# Side-chain requirements of a minibinder for an Rhs protein

This site on the type IV secretion protein Rhs presents two kinds of chemistry side by side: an extended strand rich in leucine, isoleucine and alanine, and a neighboring surface bearing arginines, threonines and an aspartate. A binder must pair with the strand's backbone and cover its nonpolar side chains while accommodating the charges nearby. All structures and binding effects described here are computed, and none is measured.

Target sequence: MRRVTALTLAIALLAGGVAAQTTREFDAQGRMTGRSDGTGDVRHFDAGGRLIGRSQTTGNTTRHFDSAGRAMGYSETHGAVTRHYDAAGRLTGSTDWHGNTARLRDAQGRSIGRIERHGDTWRRYDAQGRLVARGTGPAPNR

Starting 65-residue binder: ESEEARRYKARAARSLTRLTGKRVTASDLRTMVDEELSETTTMYVFRYNLPSGRYYEVTITVYYD

Co-folded model of the target and the binder:
Amino acid sequence: MRRVTALTLAIALLAGGVAAQTTREFDAQGRMTGRSDGTGDVRHFDAGGRLIGRSQTTGNTTRHFDSAGRAMGYSETHGAVTRHYDAAGRLTGSTDWHGNTARLRDAQGRSIGRIERHGDTWRRYDAQGRLVARGTGPAPNR
Amino acid sequence: ESEEARRYKARAARSLTRLTGKRVTASDLRTMVDEELSETTTMYVFRYNLPSGRYYEVTITVYYD
């Protein structure tokens, strides 16, 4: 018989509107680990609300920057497949969407997990099928 | 919807009523997440939409023995 030993309650006010422009991510223990705000020009925040990076999309290319504005890498989307590169242009992985499921792969093409989306919620699983994250808002692309 | 989920949804509505100063009931909330993450943890996220297009999310995480 399980008994409740602890409970947390937190309230956040979020920007919505067109395309539900805030993604909140939680770990397998239910703790918020990050938030991302915007479309086309996205700001990434850690659990404490500190800016940790930005992502800017022009055409099919999304460029990723750390909080100091230094280039971290970029992603290129062609159809349902997005390829991810480090700042030196080396492939680090890919994301391949089929409907509401994305397969995540490393630089060698090996499956490292998947993302499943359903409306305004999503789950990320590792290569062994274990839940590692879930969230509200638009699904992440990696 | 489990009895536990209904209780926490009502609690979320009460917390939003206190925060906003306007009556918010459980029926005003959409359940975004209702999931046992493990044998010891259940997570709920309830969304309350505002006319502006902004929204509140109330996250309740319950831990068990």

The binder has a helix and three strands. Its third strand pairs with the target from R3 to G16, its helix covers target L7, L9 and I11, and its first two strands face the more polar surface. Each mutant is built from and compared with the reference, the best design so far.

## M to F at position 32, L to H at position 37

Both mutations lie in the first strand, where binder M32 rests against target D120 and T121, and binder L37 against target A28 and Q29. Predicted affinity falls relative to the reference.

F32 retains only D120, and H37 merely grazes target R134. Binder E35 also loses its salt bridges to target R123 and R134, suggesting that the rigid rings disturb the strand's fit beyond their own positions.

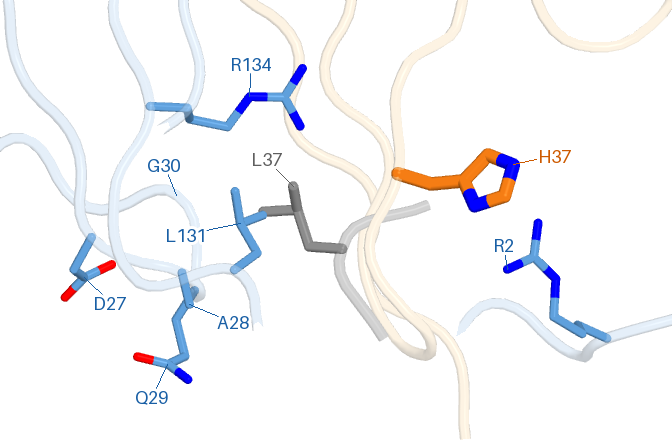
L to H at position 37 near target A28, Q29 and R134, with the old side chain gray, the new one orange and target residues blue. In every panel, a dashed line is a polar contact in that particular model; the text follows the consensus of the predictions, so the two can differ.

## E to D at position 36, I to T at position 60

Binder E36 forms a salt bridge with target R2, and binder I60, in the third strand, lies against target L7 and L9. The pair appears highly detrimental to predicted binding.

The complex cannot be modelled with confidence, so the new contacts are unknown. A small, polar threonine is plausibly a poor partner for leucines, but this mutant does not separate the two mutations.

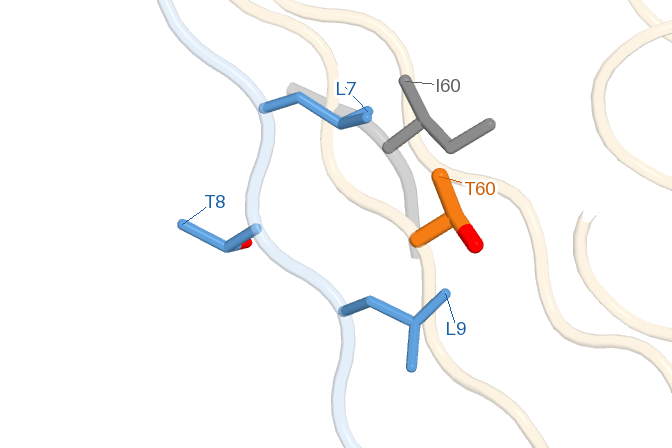
I to T at position 60 beside target L7, T8 and L9.

## S to A at position 15, R to G at position 54, T to I at position 61

Binder S15, in the helix, touches target L9. In the third strand, R54 lies on target L13 and T61 hydrogen-bonds to the backbone of target T8 and G30. In a word, the prediction is worse.

A15 keeps its contact, but G54 has no side chain to cover L13. I61 keeps the T8 pairing and trades the G30 bond for contact with target F26. The lost hydroxyl and glycine's flexibility may both contribute.

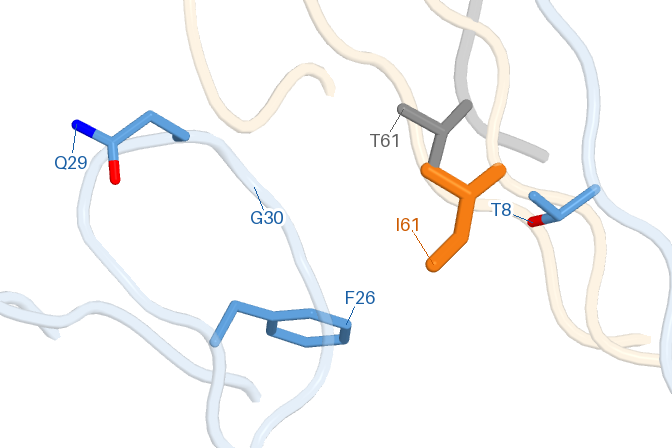
T to I at position 61 with target T8, F26 and G30.

## V to I at position 33, E to D at position 36

In the first strand, binder V33 contacts target R134 and binder E36 pairs with target R2. Computed affinity rises sharply, and this mutant becomes the reference.

I33 reaches target F26 and T136 as well as R134, and binder M32 gains T136, while D36 has no persistent partner. Isoleucine adds a carbon while keeping the β-branching that suits a strand, so better packing is a likely explanation, although neither mutation is tested alone. The R2 salt bridge seems dispensable, which shifts suspicion for the earlier loss toward T60.

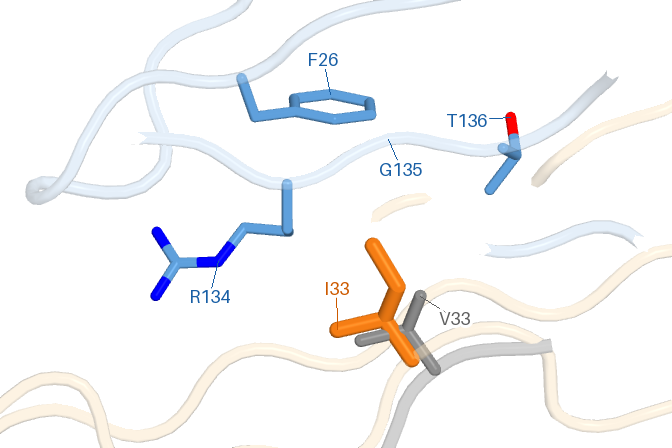
V to I at position 33 with target F26, R134 and T136.

## S to N at position 52, E to D at position 57

Binder S52 sits in a loop with no lasting target contact. Binder E57, in the third strand, pairs with the backbone of target A12, touches L14, forms a salt bridge with R24 and hydrogen-bonds to T136. The mutations appear detrimental to modelled binding.

N52 likewise has no steady partner. D57 keeps A12, L14 and R24 but loses T136, suggesting that aspartate supplies the charge without the necessary reach.

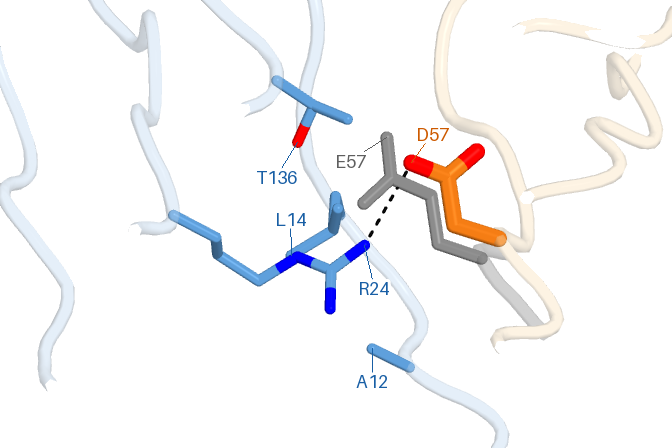
E to D at position 57 with target A12, L14, R24 and T136.

## E to Q at position 35, Y to W at position 55, E to M at position 57

Binder E35 forms salt bridges with target R123 and R134, and E57 bonds to target R24 and T136. Binder Y55 pairs with and packs against target L14 and hydrogen-bonds to the T22 backbone. The predicted result is, in short, much worse.

Q35 only leans on R123, M57 loses R24 and T136, and W55 moves its side-chain hydrogen bond to target A15. Removing both carboxylates probably leaves the target's arginines poorly compensated.

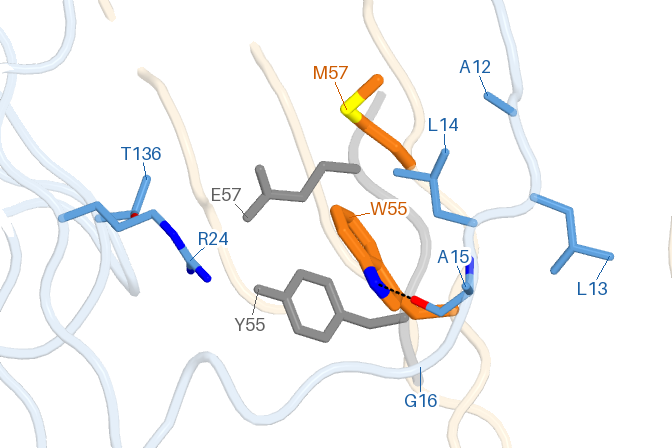
Y to W at position 55 and E to M at position 57 with target L14, A15, R24 and T136.

## L to V at position 16, E to K at position 39, R to K at position 47

Binder L16, in the helix, contacts target I11. The backbone of binder E39, in a loop, hydrogen-bonds to target R2, and R47, in the second strand, forms a salt bridge with target D120. Predicted affinity rises, and all three mutations pass into the new reference.

K47 preserves the salt bridge, while V16 and K39 only brush their former partners. Elsewhere, binder I33 gains target T121, T59 gains F26, and Y63 gains a bond to the Q29 backbone, though the helix loses contact with L9. These mixed changes do not clearly explain the improvement.

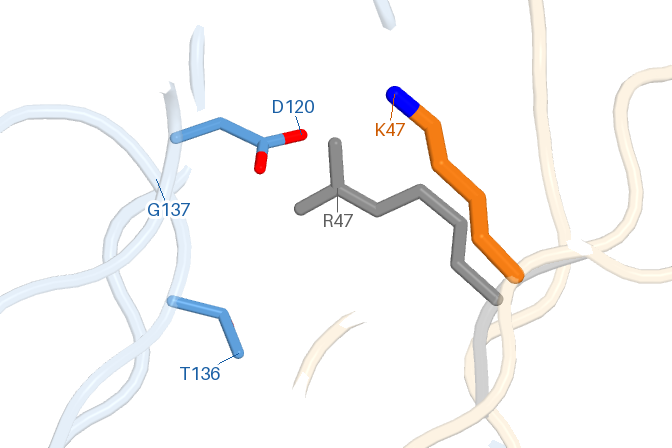
R to K at position 47 near target D120 and T136.

## R to Q at position 11, Y to W at position 56, D to E at position 65

Binder R11, in the helix, lies on target L7, and Y56 covers target I11 and L13. Terminal D65 makes a backbone bond and a salt bridge with target R3 and touches T5. This set appears strongly detrimental to computed binding.

Q11 shifts to target L9, W56 adds A12, and E65 keeps the existing interactions. The contacts do not account for so large a loss.

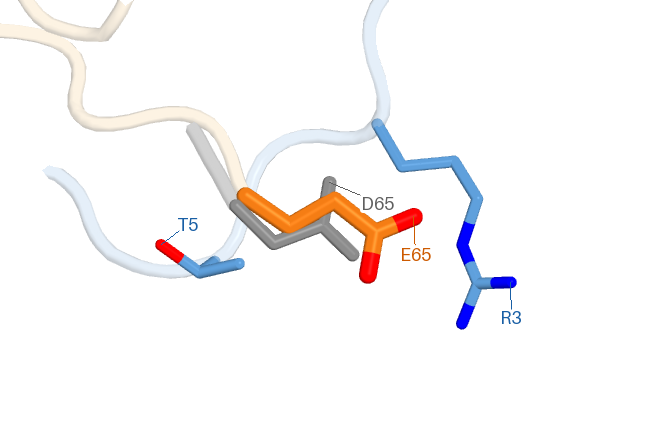
D to E at position 65 with target R3 and T5.

## M to Y at position 43, E to D at position 57

Binder M43, in the second strand, lies against target F26 and R134, while E57 links target R24 and T136. In brief, the prediction is far worse.

Y43 retains only F26, and D57 again keeps R24 but loses T136. The loss exceeds that of the earlier D57 mutant, hinting that a rigid ring fits less well than methionine, although the reference has since changed.

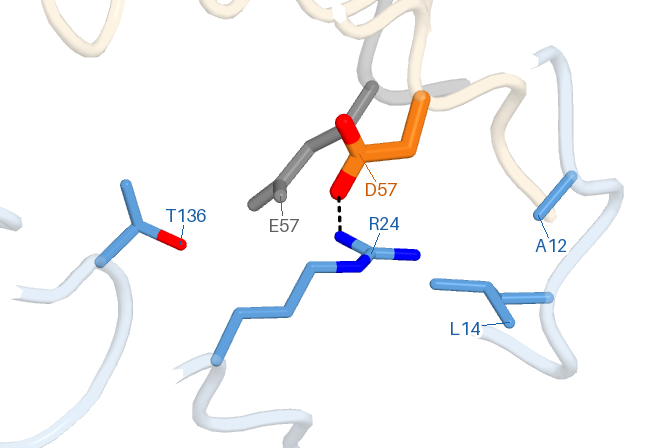
E to D at position 57 with target L14, R24 and T136.

## E to Y at position 57, T to N at position 61

Binder E57 bonds to target R24 and T136, and T61 to the backbone of target T8 and G30. Modelled affinity falls steeply relative to the reference.

N61 keeps its hydrogen bonds. Y57 touches R24 and T136 but forms neither the salt bridge nor the hydrogen bond, so bulk seems a poor substitute for the carboxylate. Asparagine's weaker preference for strands may add to the cost.

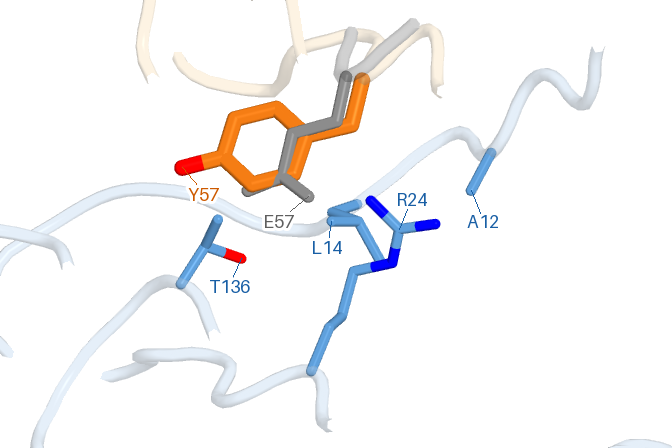
E to Y at position 57 with target L14, R24 and T136.

## M to K at position 32, S to D at position 52, Y to I at position 56

Binder M32 contacts target D120, T121 and T136, S52 has no regular partner, and Y56 covers target I11 and L13. The combination appears detrimental to predicted binding.

K32 adds a salt bridge to D120, and D52 remains unengaged. I56 makes only glancing contact, and binder L19 loses target I11. Poorer coverage of this nonpolar patch may outweigh a new charge pair with an aspartate that binder K47 already engages.

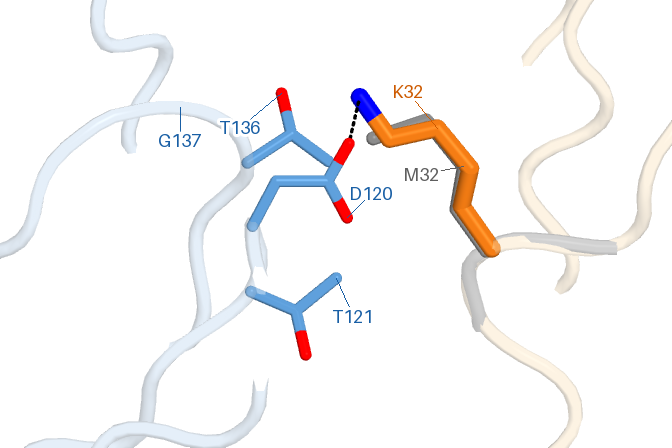
M to K at position 32 with target D120, T121 and T136.

## L to F at position 37, R to A at position 54, D to P at position 65

Binder L37 touches target A28, R54 lies on target L13, and D65 bonds to target R3. Put briefly, the computed outcome is much worse.

F37 extends to target Q29, G30 and R134, but A54 scarcely reaches L13. P65, lacking both an amide hydrogen and a charge, loses the backbone bond and salt bridge to R3. Weakening both ends of the paired strand is a plausible cause.

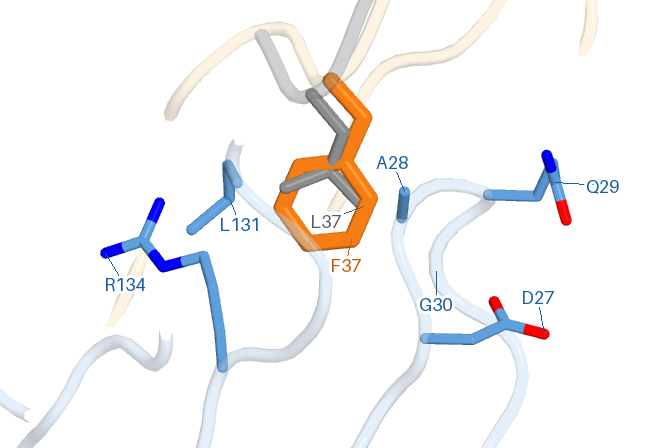
L to F at position 37 with target A28, Q29, G30 and R134.

## R to F at position 54, Y to R at position 56, T to N at position 61

In the third strand, binder R54 contacts target L13, Y56 contacts target I11 and L13, and T61 bonds to target T8 and G30. Expected affinity drops sharply.

No reliable binding arrangement emerges. R56 would put a charge on a nonpolar patch and N61 removes a β-branched strand residue, but the responsible mutation cannot be identified.

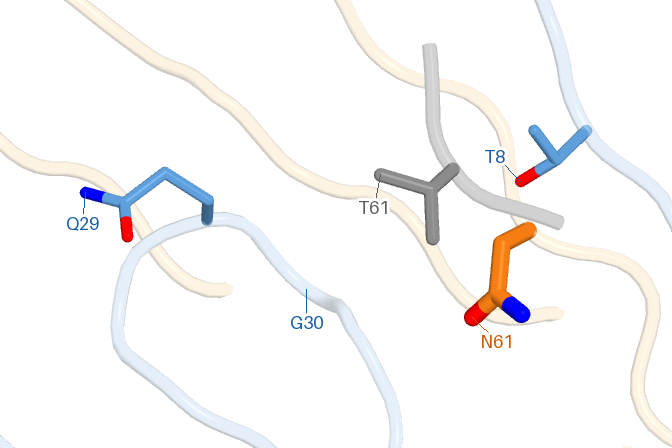
T to N at position 61, overlaid on the reference pose with target T8, Q29 and G30.

## I to T at position 33, Y to L at position 55

Binder I33 rests on target T121 and R134. Binder Y55 pairs with target L14 and lies along L14, A15 and G16. These mutations appear severely detrimental to computed binding.

The mutant's placement on the target is uncertain. Both replacements shrink a packing surface, and threonine also adds polarity, which may loosen two separate parts of the interface.

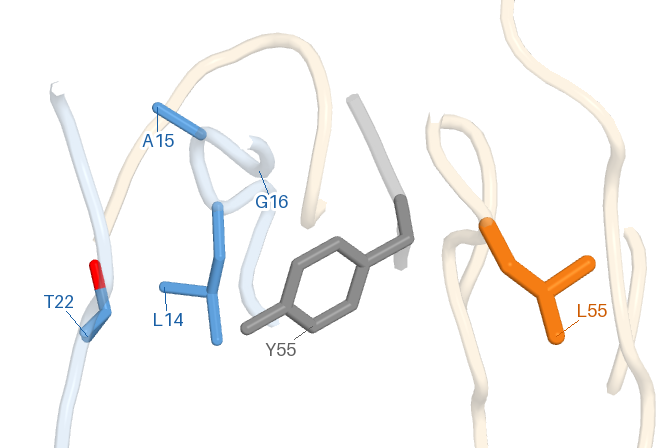
Y to L at position 55, overlaid on the reference pose with target L14, A15 and G16.

## I to L at position 33, E to D at position 57

Binder I33 contacts target T121 and R134, and E57 spans target R24 and T136. The prediction, in short, is far worse.

L33 loses R134 and only skims T121, D57 again misses T136, and binder K47 loses its salt bridge to target D120. Leucine and isoleucine are isomers, so branching may matter at position 33, though D57 could share the cost.

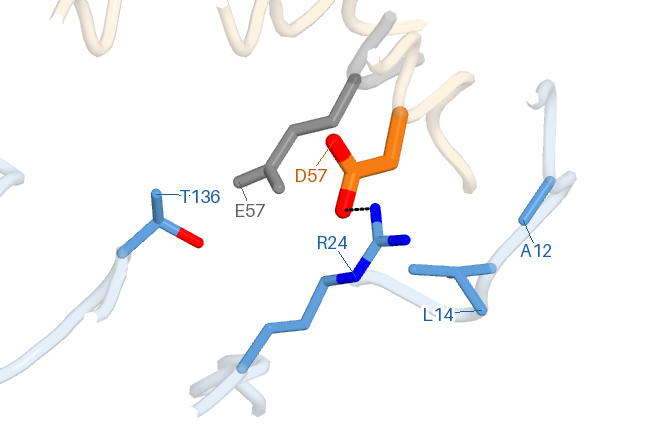
E to D at position 57 beside target A12, R24 and T136.

## L to F at position 37, Y to F at position 55, Y to H at position 64

Binder L37 touches target A28, Y55 lies along target L14 to G16, and Y64 covers target R2, R3 and V4. Predicted affinity falls substantially.

F55 preserves the tyrosine's contacts. H64 hydrogen-bonds to R2 but gives up R3 and V4, which may be costly. F37 spreads over target D27 to G30 and R134, yet binder I33 loses T121, as in the other F37 mutant, suggesting that the ring displaces the first strand.

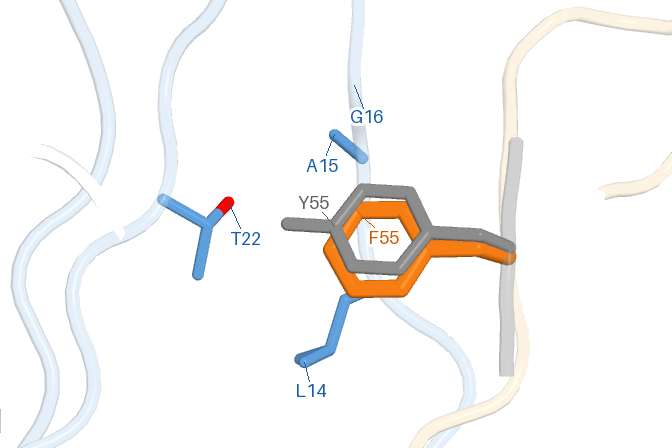
Y to F at position 55 with target L14, A15, G16 and T22.

## What the target wants from a binder

The best design is predicted to bind far better than the start, with a confidently modelled interface. It carries L to V at position 16, V to I at 33, E to D at 36, E to K at 39 and R to K at 47.

Final sequence: ESEEARRYKARAARSVTRLTGKRVTASDLRTMIDEDLSKTTTMYVFKYNLPSGRYYEVTITVYYD

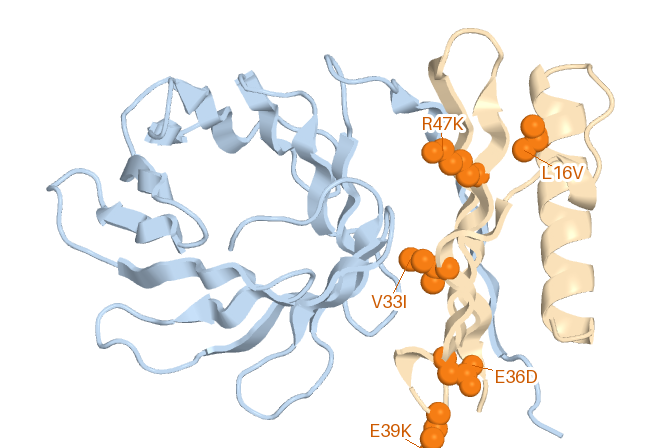
The final complex, with the target pale blue, the binder pale orange and side chains that differ from the start shown as orange spheres.

Because mutations are always combined, preferences at single positions remain inferences. The predictions favor unbroken backbone pairing along binder residues 53 to 65, with Y56, V58 and I60 covering target L7, L9, I11 and L13. They also favor a long side chain at position 54, tyrosines at 55 and 64, threonine at 61 and aspartate at 65.

On the polar surface, they favor a glutamate at binder position 57 that reaches both target R24 and T136, another at 35 for target R123 and R134, and a positive charge at 47 for target D120. Isoleucine at 33 and flexible methionines at 32 and 43 supply the packing.

The predictions disfavor shortening or neutralizing those glutamates, placing rings at binder positions 32, 37 or 43, putting small or charged residues over the nonpolar patch at 56 and 60, and ending the paired strand with proline. An added contact or salt bridge does not by itself signal better predicted binding.